Biochemist: The target is an ATP-binding protein from Streptomyces.

Target sequence: MPTRARSRCPRCKQLHDSGGAECDACRHRNVTVVYGPPCAGKNTYVREHARTGDLVLDMDALAQALGSPHDHGHPPALIPFAIEARDAVVRRLTRPHQLRHAWVITSRADILDALPGAEVVTLAVDPDTCKARARQAGRPAPWDSHIDRWWRDHLKHPRS

Starting binder: MLSRSERLYDEAYRRLVEVYAKARKRGEDESKAYARFRRELAEEFKAQGVDDPDELLERLDDFAMHL

Co-folded model of the target and the binder:
């Protein structure tokens, strides 16, 4: 393979050819995307692994920070703002940062694509289990169609 | 000024809020209501010659997951 012009990573000081200032390892160092259908247990996984000071990116938590009184099912007018905030954090994670670790909780493949080089933990929990969990939680917002759509997409384009 | 794509998404977003509100008021299955609305909207986008209907539908899914 022809080499690109080499650069010295300002974070780790190693030479690399990724085309940017930082090497790929430092650019996405210590970022984990926890990926899976709704109700796959993504929040539980992160709670069990995250430490104080880690960044945890969770759409429901963002909506709550913006004023939603609910754990799920947020005021419609807040949701676009939470989406923009999530996207801004994802963009910020592509640049140098001093975090010990960042945990990105998502069911969306486009978030994975925005963070190439991040570690991916895929919680591919079967549709019936996810739907049962949604009913047990008493908040059956978009579970059936979103769970089924996640699996349909995953079967066409597996992400680990 | 909004692009065509943004106007279509904004209209779909408003319609979806109403779909959920009606389903909740009637005690209807919101997941089924969304699936039907999404299917109808896909037909509308195709009929209007939208360049990338799946992109708009996926943006709507992003919004809908948090209603």
């Amino acid at each position: 393979m022809p080499t690109r012009a080499r650069s010295r990573c300002p974070r780790c000081k190693q030479l690399h050819d990724s085309g940017g200032a930082e090497c790929d390892a430092c650019r996405h160092r210590n970022v984990t995307v926890v990926y899976g259908p709704p109700c796959a247990g993504k929040n539980t996984y992160v709670r069990e692994h995250a430490r104080t000071g880690d960044l945890v990116l969770d759409m429901d938590a963002l909506a709550q920070a913006l004023g939603s009184p609910h754990d799920h099912g947020h005021p419609p007018a807040l949701i676009p703002f939470a989406i923009e905030a999530r996207d801004a954090v994802v963009r910020r994670l592509t640049r140098p940062h001093q975090l010990r670790h960042a945990w990105v909780i998502t069911s969306r493949a486009d978030i994975l694509d925005a963070l190439p080089g991040a570690e991916v933990v895929t919680l591919a929990v079967d549709p019936d289990t996810c739907k049962a969990r949604a009913r047990q939680a008493g908040r059956p917002a978009p579970w059936d169609s979103h769970i089924d759509r996640w699996w349909r997409d995953h079967l066409k384009h597996p992400r680990s | 000024m909004l692009s065509r794509s943004e106007r279509l998404y904004d209209e779909a977003y408003r319609r979806l809020v109403e779909v959920y509100a009606k389903a909740r008021k009637r005690g209807e299955d919101e997941s089924k209501a969304y699936a039907r609305f999404r299917r109808e909207l896909a037909e509308e986008f195709k009929a209007q010659g939208v360049d990338d209907p799946d992109e708009l539908l996926e943006r709507l899914d992003d919004f809908a997951m948090h209603l």

Structural biologist: Every structure and effect here comes from comparing computed models, not from measurement.

Biochemist: Is predicted binding diminished by the binder mutations Ala64Tyr and Met65Tyr?

Structural biologist: Yes, greatly. In the binder's third helix, Ala64 grazes the target's Pro142 and His146, while Met65 rests against target Pro38 and His146. With two tyrosines, the binder cannot be placed reliably. The rings may be too bulky together.

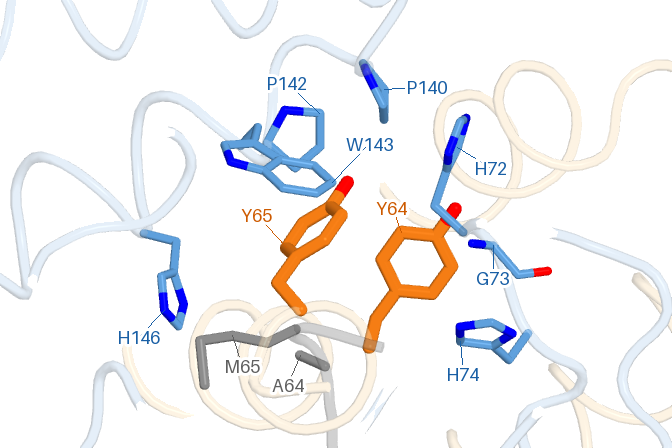
Ala64Tyr and Met65Tyr near target Pro142 and His146, with old side chains gray, new ones orange and target residues blue. Each close-up shows one of several predicted models, with close polar atoms joined by dashes; the text counts only contacts that most of the models share.

Biochemist: Are Tyr34Trp, Met65Leu and His66Asn together predicted to be deleterious?

Structural biologist: Yes, deleterious. Tyr34, in the second helix, lies against target His146, but tryptophan finds no lasting contact. Leu65 loses target Pro38, and Asn66 keeps the backbone hydrogen bond to target His74 but loses Met59. Binder Arg38 also leaves target Arg149. The interface seems to thin in several places.

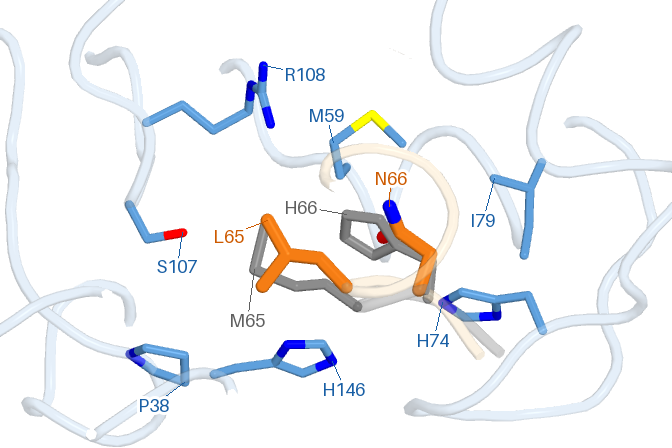
His66Asn and Met65Leu, with target Pro38, Met59, His74 and His146.

Biochemist: How would you tag the prediction for Ser31Asn with Met65Glu: better, worse or tie?

Structural biologist: Tie. Ser31, in the second helix, hydrogen-bonds to the backbone of target Ser145. Asparagine keeps that bond, adds another to Ser145, and touches target Pro142 and Asp144. Glu65 trades target Pro38 for a hydrogen bond to Ser107. Gains and losses may cancel, and the starting design remains the running best.

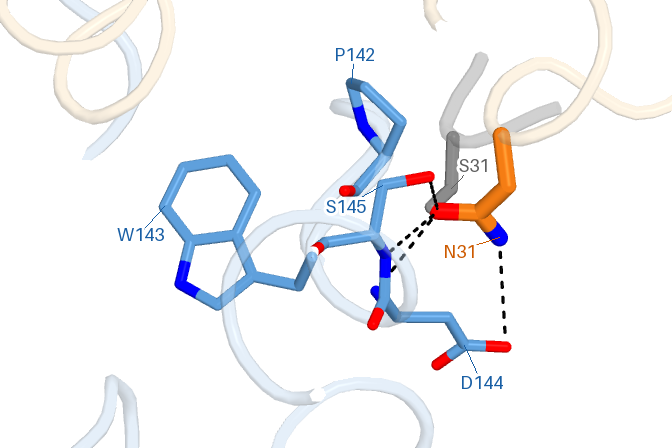
Ser31Asn beside target Pro142, Asp144 and Ser145.

Biochemist: Do Tyr34Leu, Ala35Pro and Ala64Val diminish modelled binding?

Structural biologist: Yes, severely, leaving no dependable docking. The variant removes the ring that meets target His146, enlarges Ala64, and puts proline where Ala35 skims target Ser145. Proline lacks the backbone hydrogen a helix needs, so it is a suspect, though not an isolated one.

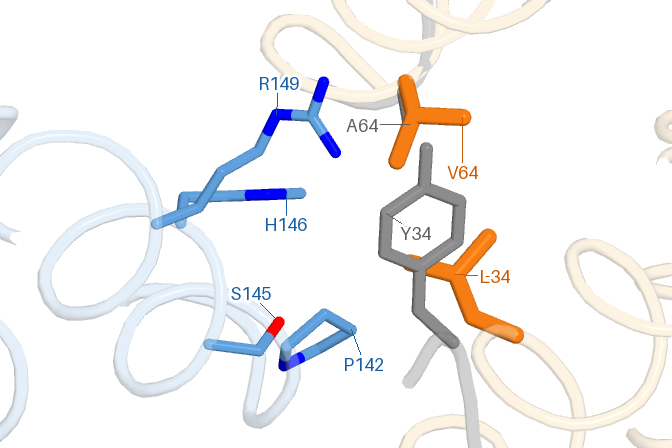
Tyr34Leu and Ala64Val near target Pro142 and His146.

Biochemist: Is Ala35His with Met65Tyr expected to be deleterious?

Structural biologist: Yes. Larger rings replace the alanine near target Ser145 and the flexible methionine against target Pro38 and His146, and the binder's placement becomes uncertain. Both Tyr65 variants do poorly, suggesting crowding, but each carries a second mutation.

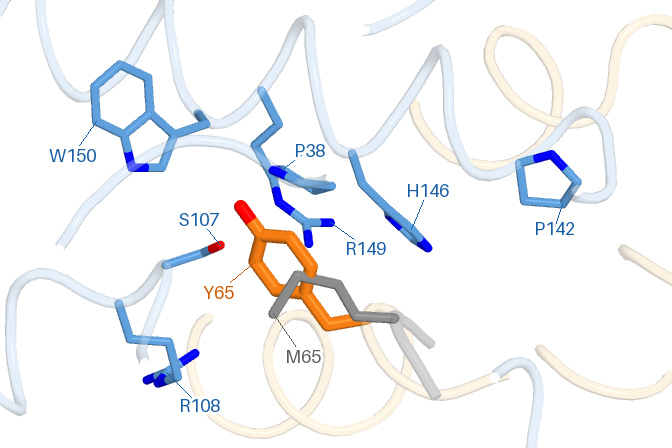
Met65Tyr among target Pro38, Arg108 and His146.

Biochemist: Better, worse or tie for Leu2Pro in the models?

Structural biologist: Tie. This position sits in the binder's opening loop, where neither leucine nor proline holds any contact with the target. The mutation is not kept.

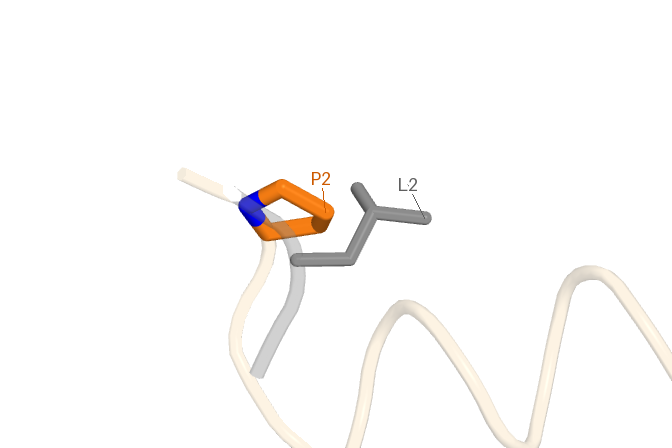
Leu2Pro, with no target residue near enough to draw.

Biochemist: Is predicted binding diminished with Ala35Thr and Asp62Phe?

Structural biologist: Yes, sharply. Asp62, in the third helix, forms salt bridges with target Arg86 and Arg108 and sits against Ile83. Phenylalanine cannot pair with those charges, while threonine adds a branch near target Ser145. No credible complex emerges, plausibly because the bridges are gone.

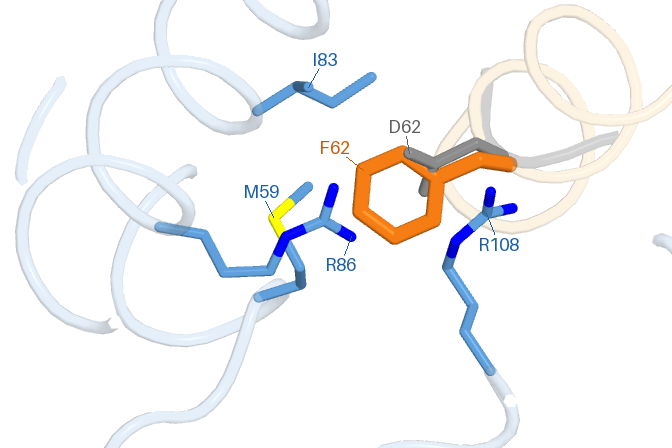
Asp62Phe laid onto the earlier design's pose, with target Ile83, Arg86 and Arg108.

Biochemist: Do the models find Asp62Ala with Met65Leu deleterious?

Structural biologist: Yes, strongly, and the binder has no settled position. Alanine removes the charge facing target Arg86 and Arg108, and leucine shortens the side chain reaching target Pro38. Since alanine is small, excess bulk at 62 cannot explain this result.

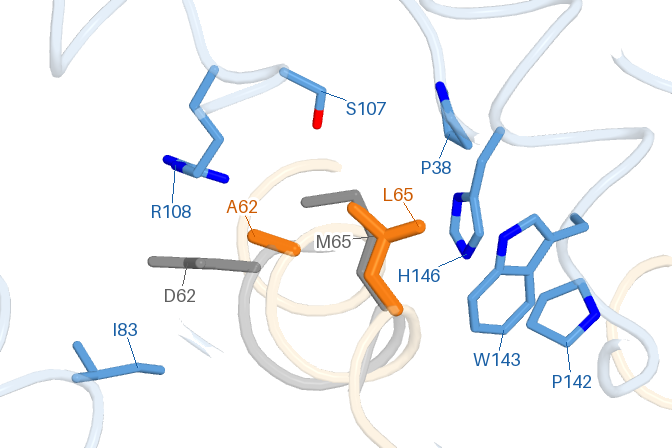
Met65Leu and Asp62Ala, with target Pro38, Ile83, Arg108 and His146.

Biochemist: Which tag does the prediction give Ala35Asp with Glu58Arg?

Structural biologist: Better. Where alanine only skimmed target Ser145, Asp35 hydrogen-bonds to it and forms a salt bridge with target Arg149. Position 58, in the third helix, bonds to target Arg108 through its backbone both before and after. Binder Ser31 also gains a backbone bond to Ser145. The new charge pair is the likelier cause, though untested alone. Both mutations enter the running best.

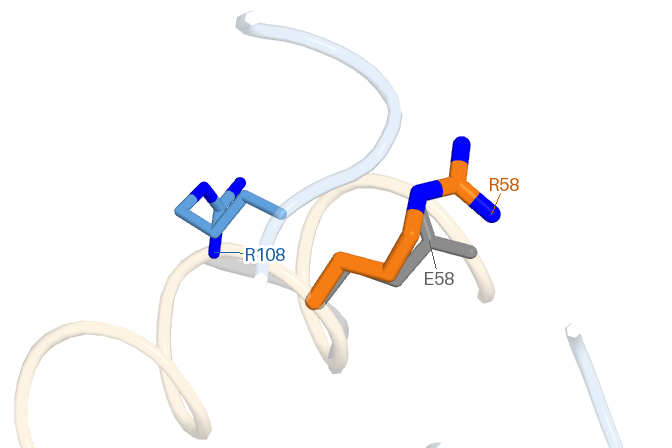
Glu58Arg beside target Arg108.

Biochemist: On that background, do Arg38Asn and Asp62Gly diminish expected binding?

Structural biologist: Yes, they do. Binder Arg38, in the second helix, lies against target Arg149 despite their like charges. Asparagine removes that repulsion but also most of the contact. Gly62 forfeits both salt bridges, and binder Phe63 loses target Pro76. New hydrogen bonds from binder Tyr13 and Asp61 apparently cannot compensate.

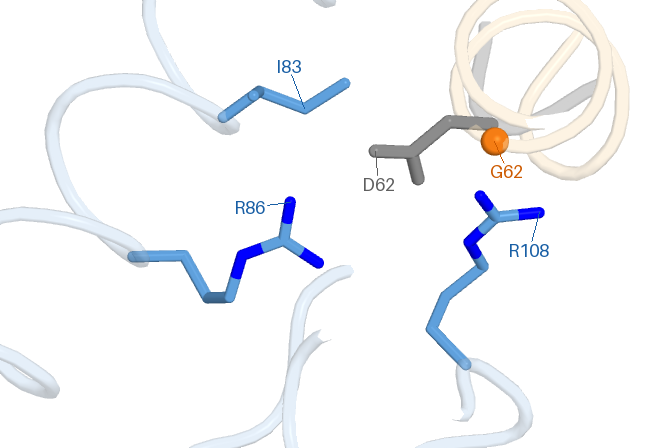
Asp62Gly facing target Ile83, Arg86 and Arg108.

Biochemist: Are Glu30Gly, Asp35Glu and Asp62Thr deleterious in the prediction?

Structural biologist: Yes. Position 30, in the second helix, is only marginally in contact with the target either way. Glu35 preserves the links to target Ser145 and Arg149. Thr62 still touches target Ile83 but bridges neither arginine, which looks like the main cost, although binder Met65 also loses target Pro38.

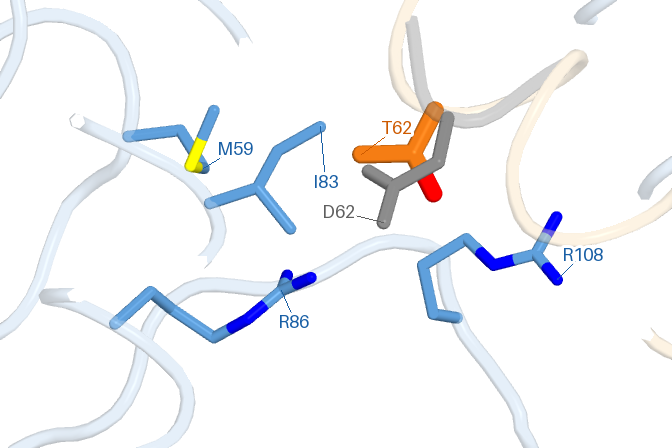
Asp62Thr with target Ile83, Arg86 and Arg108.

Biochemist: How do the models tag Ser31Ala, Arg38Gly and Asp62Tyr together?

Structural biologist: Much worse, with no trustworthy arrangement. The variant strips the hydroxyl near target Ser145, the side chain against target Arg149, and the charge facing target Arg86 and Arg108. Every replacement of Asp62 so far accompanies a decline, though always alongside other mutations.

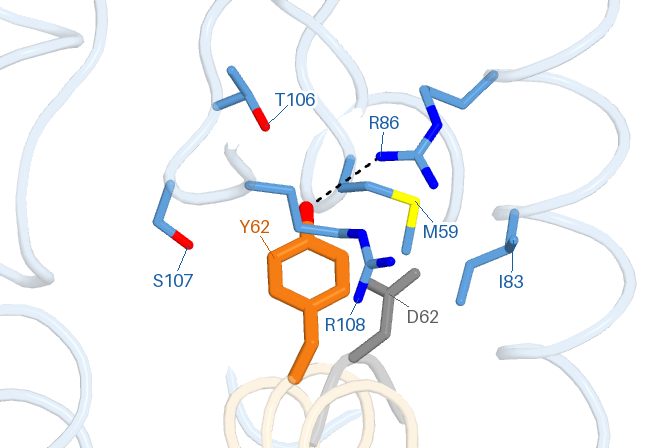
Asp62Tyr near target Ile83, Arg86 and Arg108.

Biochemist: Does Leu67Phe diminish predicted binding?

Structural biologist: No, it is essentially undiminished. The binder's last residue covers target Pro76 and Ile79 whether it is leucine or phenylalanine, so this greasy patch seems to accept either. Binder Tyr13 and Ser31 gain hydrogen bonds to the target backbone without a clear benefit. Leucine stays.

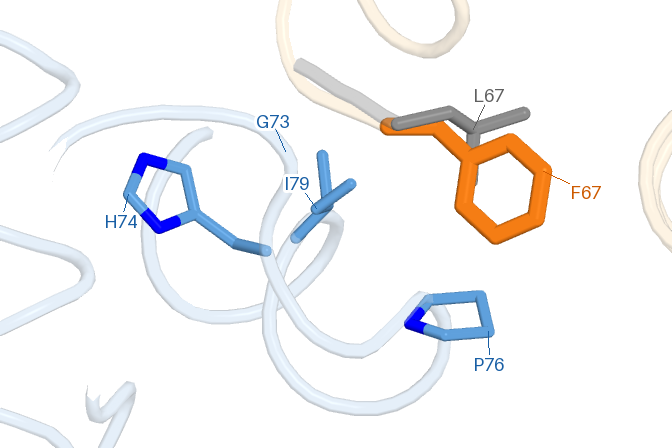
Leu67Phe against target Pro76 and Ile79.

Biochemist: Is Ser31Asn on its own expected to be deleterious?

Structural biologist: No, it is advantageous. Serine touches target Pro142 and bonds through its backbone to Ser145. Asparagine retains both, leans on target Asp144, and adds hydrogen bonds to the backbones of Asp144 and Ser145. Its longer amide seems well suited to the start of that target helix. The earlier tie could reflect Met65Glu or the different background. Asn31 joins the running best.

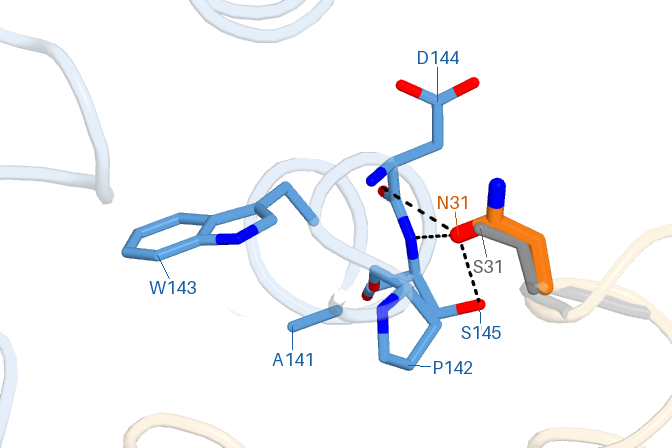
Ser31Asn with target Pro142, Asp144 and Ser145.

Biochemist: Better, worse or tie for Glu30Leu, as modelled?

Structural biologist: Tie. Glutamate only brushes target Pro140 and Pro142, whereas leucine settles against Pro142. But the binder shifts: its Tyr20 and Asn31 both leave Pro142 and hydrogen-bond to target Arg149, and Asn31 loses its bond to target Asp144. It looks like an even exchange, and the running best is unchanged.

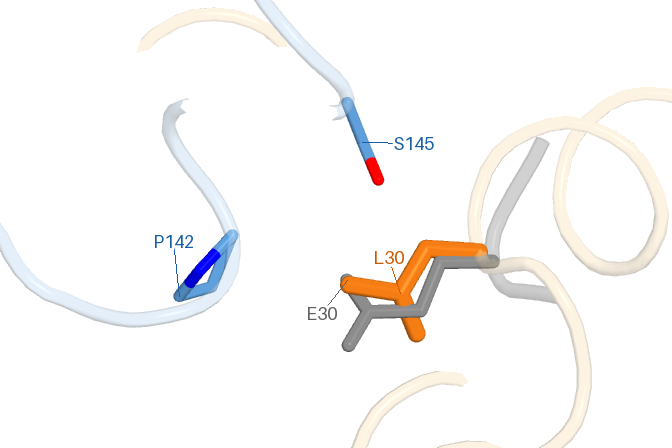
Glu30Leu near target Pro142 and Ser145, with the old binder laid onto the new pose.

Biochemist: Is expected binding diminished by Glu18Pro, Tyr20Leu and Glu30Leu together?

Structural biologist: No, it is enhanced. Leu30 now spans target Pro140, Ala141 and Pro142, a nonpolar stretch that suits it. In the first helix, position 20 gives up its contact with Pro142, and Arg24 gains a hydrogen bond to the backbone of Pro140. Since Glu30Leu alone ties, removing the tyrosine may make room for it. Position 18 holds no target contact before or after, so contacts say nothing about the proline's role. All three are carried forward.

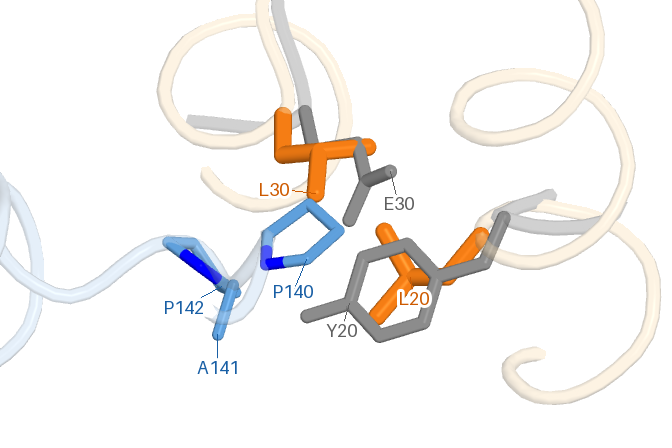
Glu30Leu and Tyr20Leu beside target Pro140, Ala141 and Pro142.

Biochemist: Is Asp62Pro with Leu67Met predicted to be deleterious?

Structural biologist: Yes, highly, and the docking becomes unreliable. Proline removes the salt bridges to target Arg86 and Arg108 and may distort the third helix. Methionine keeps a nonpolar side chain where leucine meets target Pro76 and Ile79, so it seems the lesser suspect.

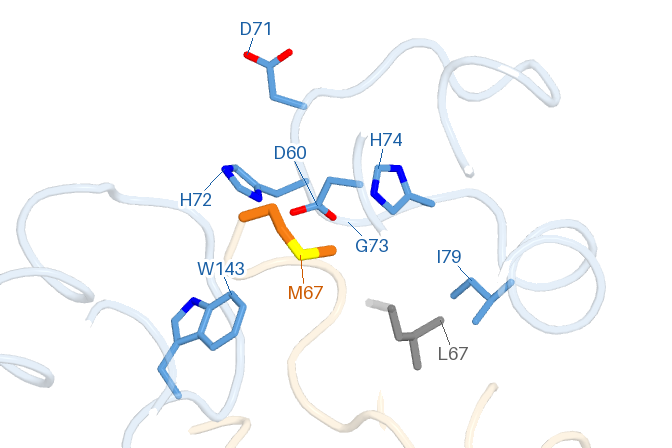
Leu67Met laid onto the earlier design's pose, near target His74 and Ile79.

Biochemist: What is the predicted tag for Asn31Tyr, Tyr34Arg and Met65His?

Structural biologist: Far worse, and the binder moves. Tyr31 abandons the hydrogen bonds to target Asp144 and Ser145 to lie against His146 and Arg149. Arg34 loses the tyrosine's hold on target Pro142 and His146, and His65 swaps His146 for target Ser107 and Arg108. Binder Arg24 and Asp35 lose hydrogen bonds too. The second helix appears to lose its fit.

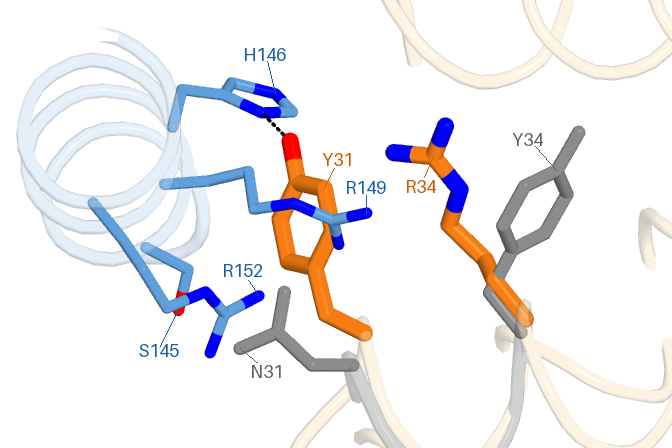
Asn31Tyr and Tyr34Arg near target Ser145, His146 and Arg149, with the old binder laid onto the new pose.

Biochemist: Do Asn31His, Asp35Gln and His66Met diminish modelled binding?

Structural biologist: Yes, by a wide margin, again with a shift. His31 touches target Pro140 and Trp143 but makes none of asparagine's hydrogen bonds. Neutral Gln35 hydrogen-bonds to target Arg149, losing the salt bridge and the link to Ser145. Met66 keeps histidine's contacts with target Met59, His74 and Ile79, which points toward the other two mutations.

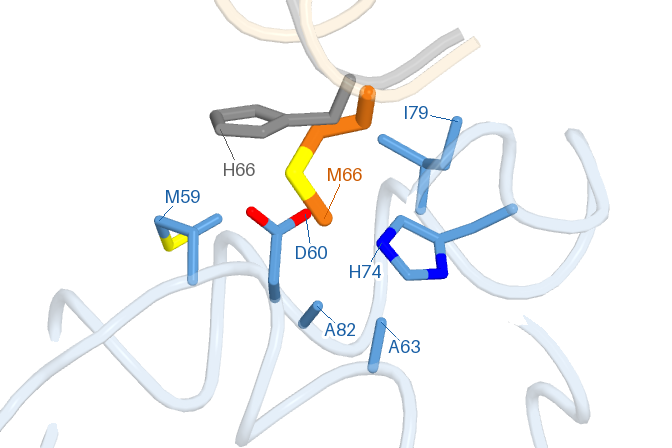
His66Met with target Met59, His74 and Ile79.

Biochemist: Which design is best overall?

Structural biologist: The one carrying Glu18Pro, Tyr20Leu, Glu30Leu, Ser31Asn, Ala35Asp and Glu58Arg. It is predicted to bind far better than the start, with a confidently modelled interface.

Its sequence: MLSRSERLYDEAYRRLVPVLAKARKRGEDLNKAYDRFRRELAEEFKAQGVDDPDELLRRLDDFAMHL

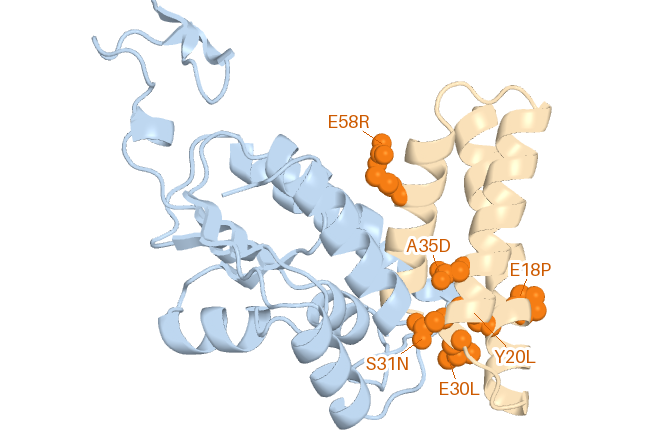
The whole final complex, with the target pale blue, the binder pale orange and side chains that differ from the start as orange spheres.

Biochemist: What does this target want from a binder?

Structural biologist: The predictions favor acids facing its arginines: binder Asp62 for target Arg86 and Arg108, and binder Asp35 and Asp61 for target Arg149. They favor asparagine at 31 to hydrogen-bond with target Asp144 and Ser145.

Nonpolar contacts carry much of the rest. Binder Tyr13, Val17, Phe63 and Leu67 cover the target patch of Pro76, Ile79 and Pro80, with phenylalanine also tolerated at 67. Binder His66 meets target Met59 and Ile79 and bonds through its backbone to His74, while binder Tyr34 and Met65 rest on target His146. Leu30 suits the target loop from Pro140 to Pro142, with a predicted gain only alongside Leu20 and Pro18.

The models argue against removing the charge at 62, replacing Tyr34, putting rings at 31 or 65, enlarging Ala64, or placing proline at 35 or 62. Those warnings all come from combined mutations, so the blame on any single one remains an inference.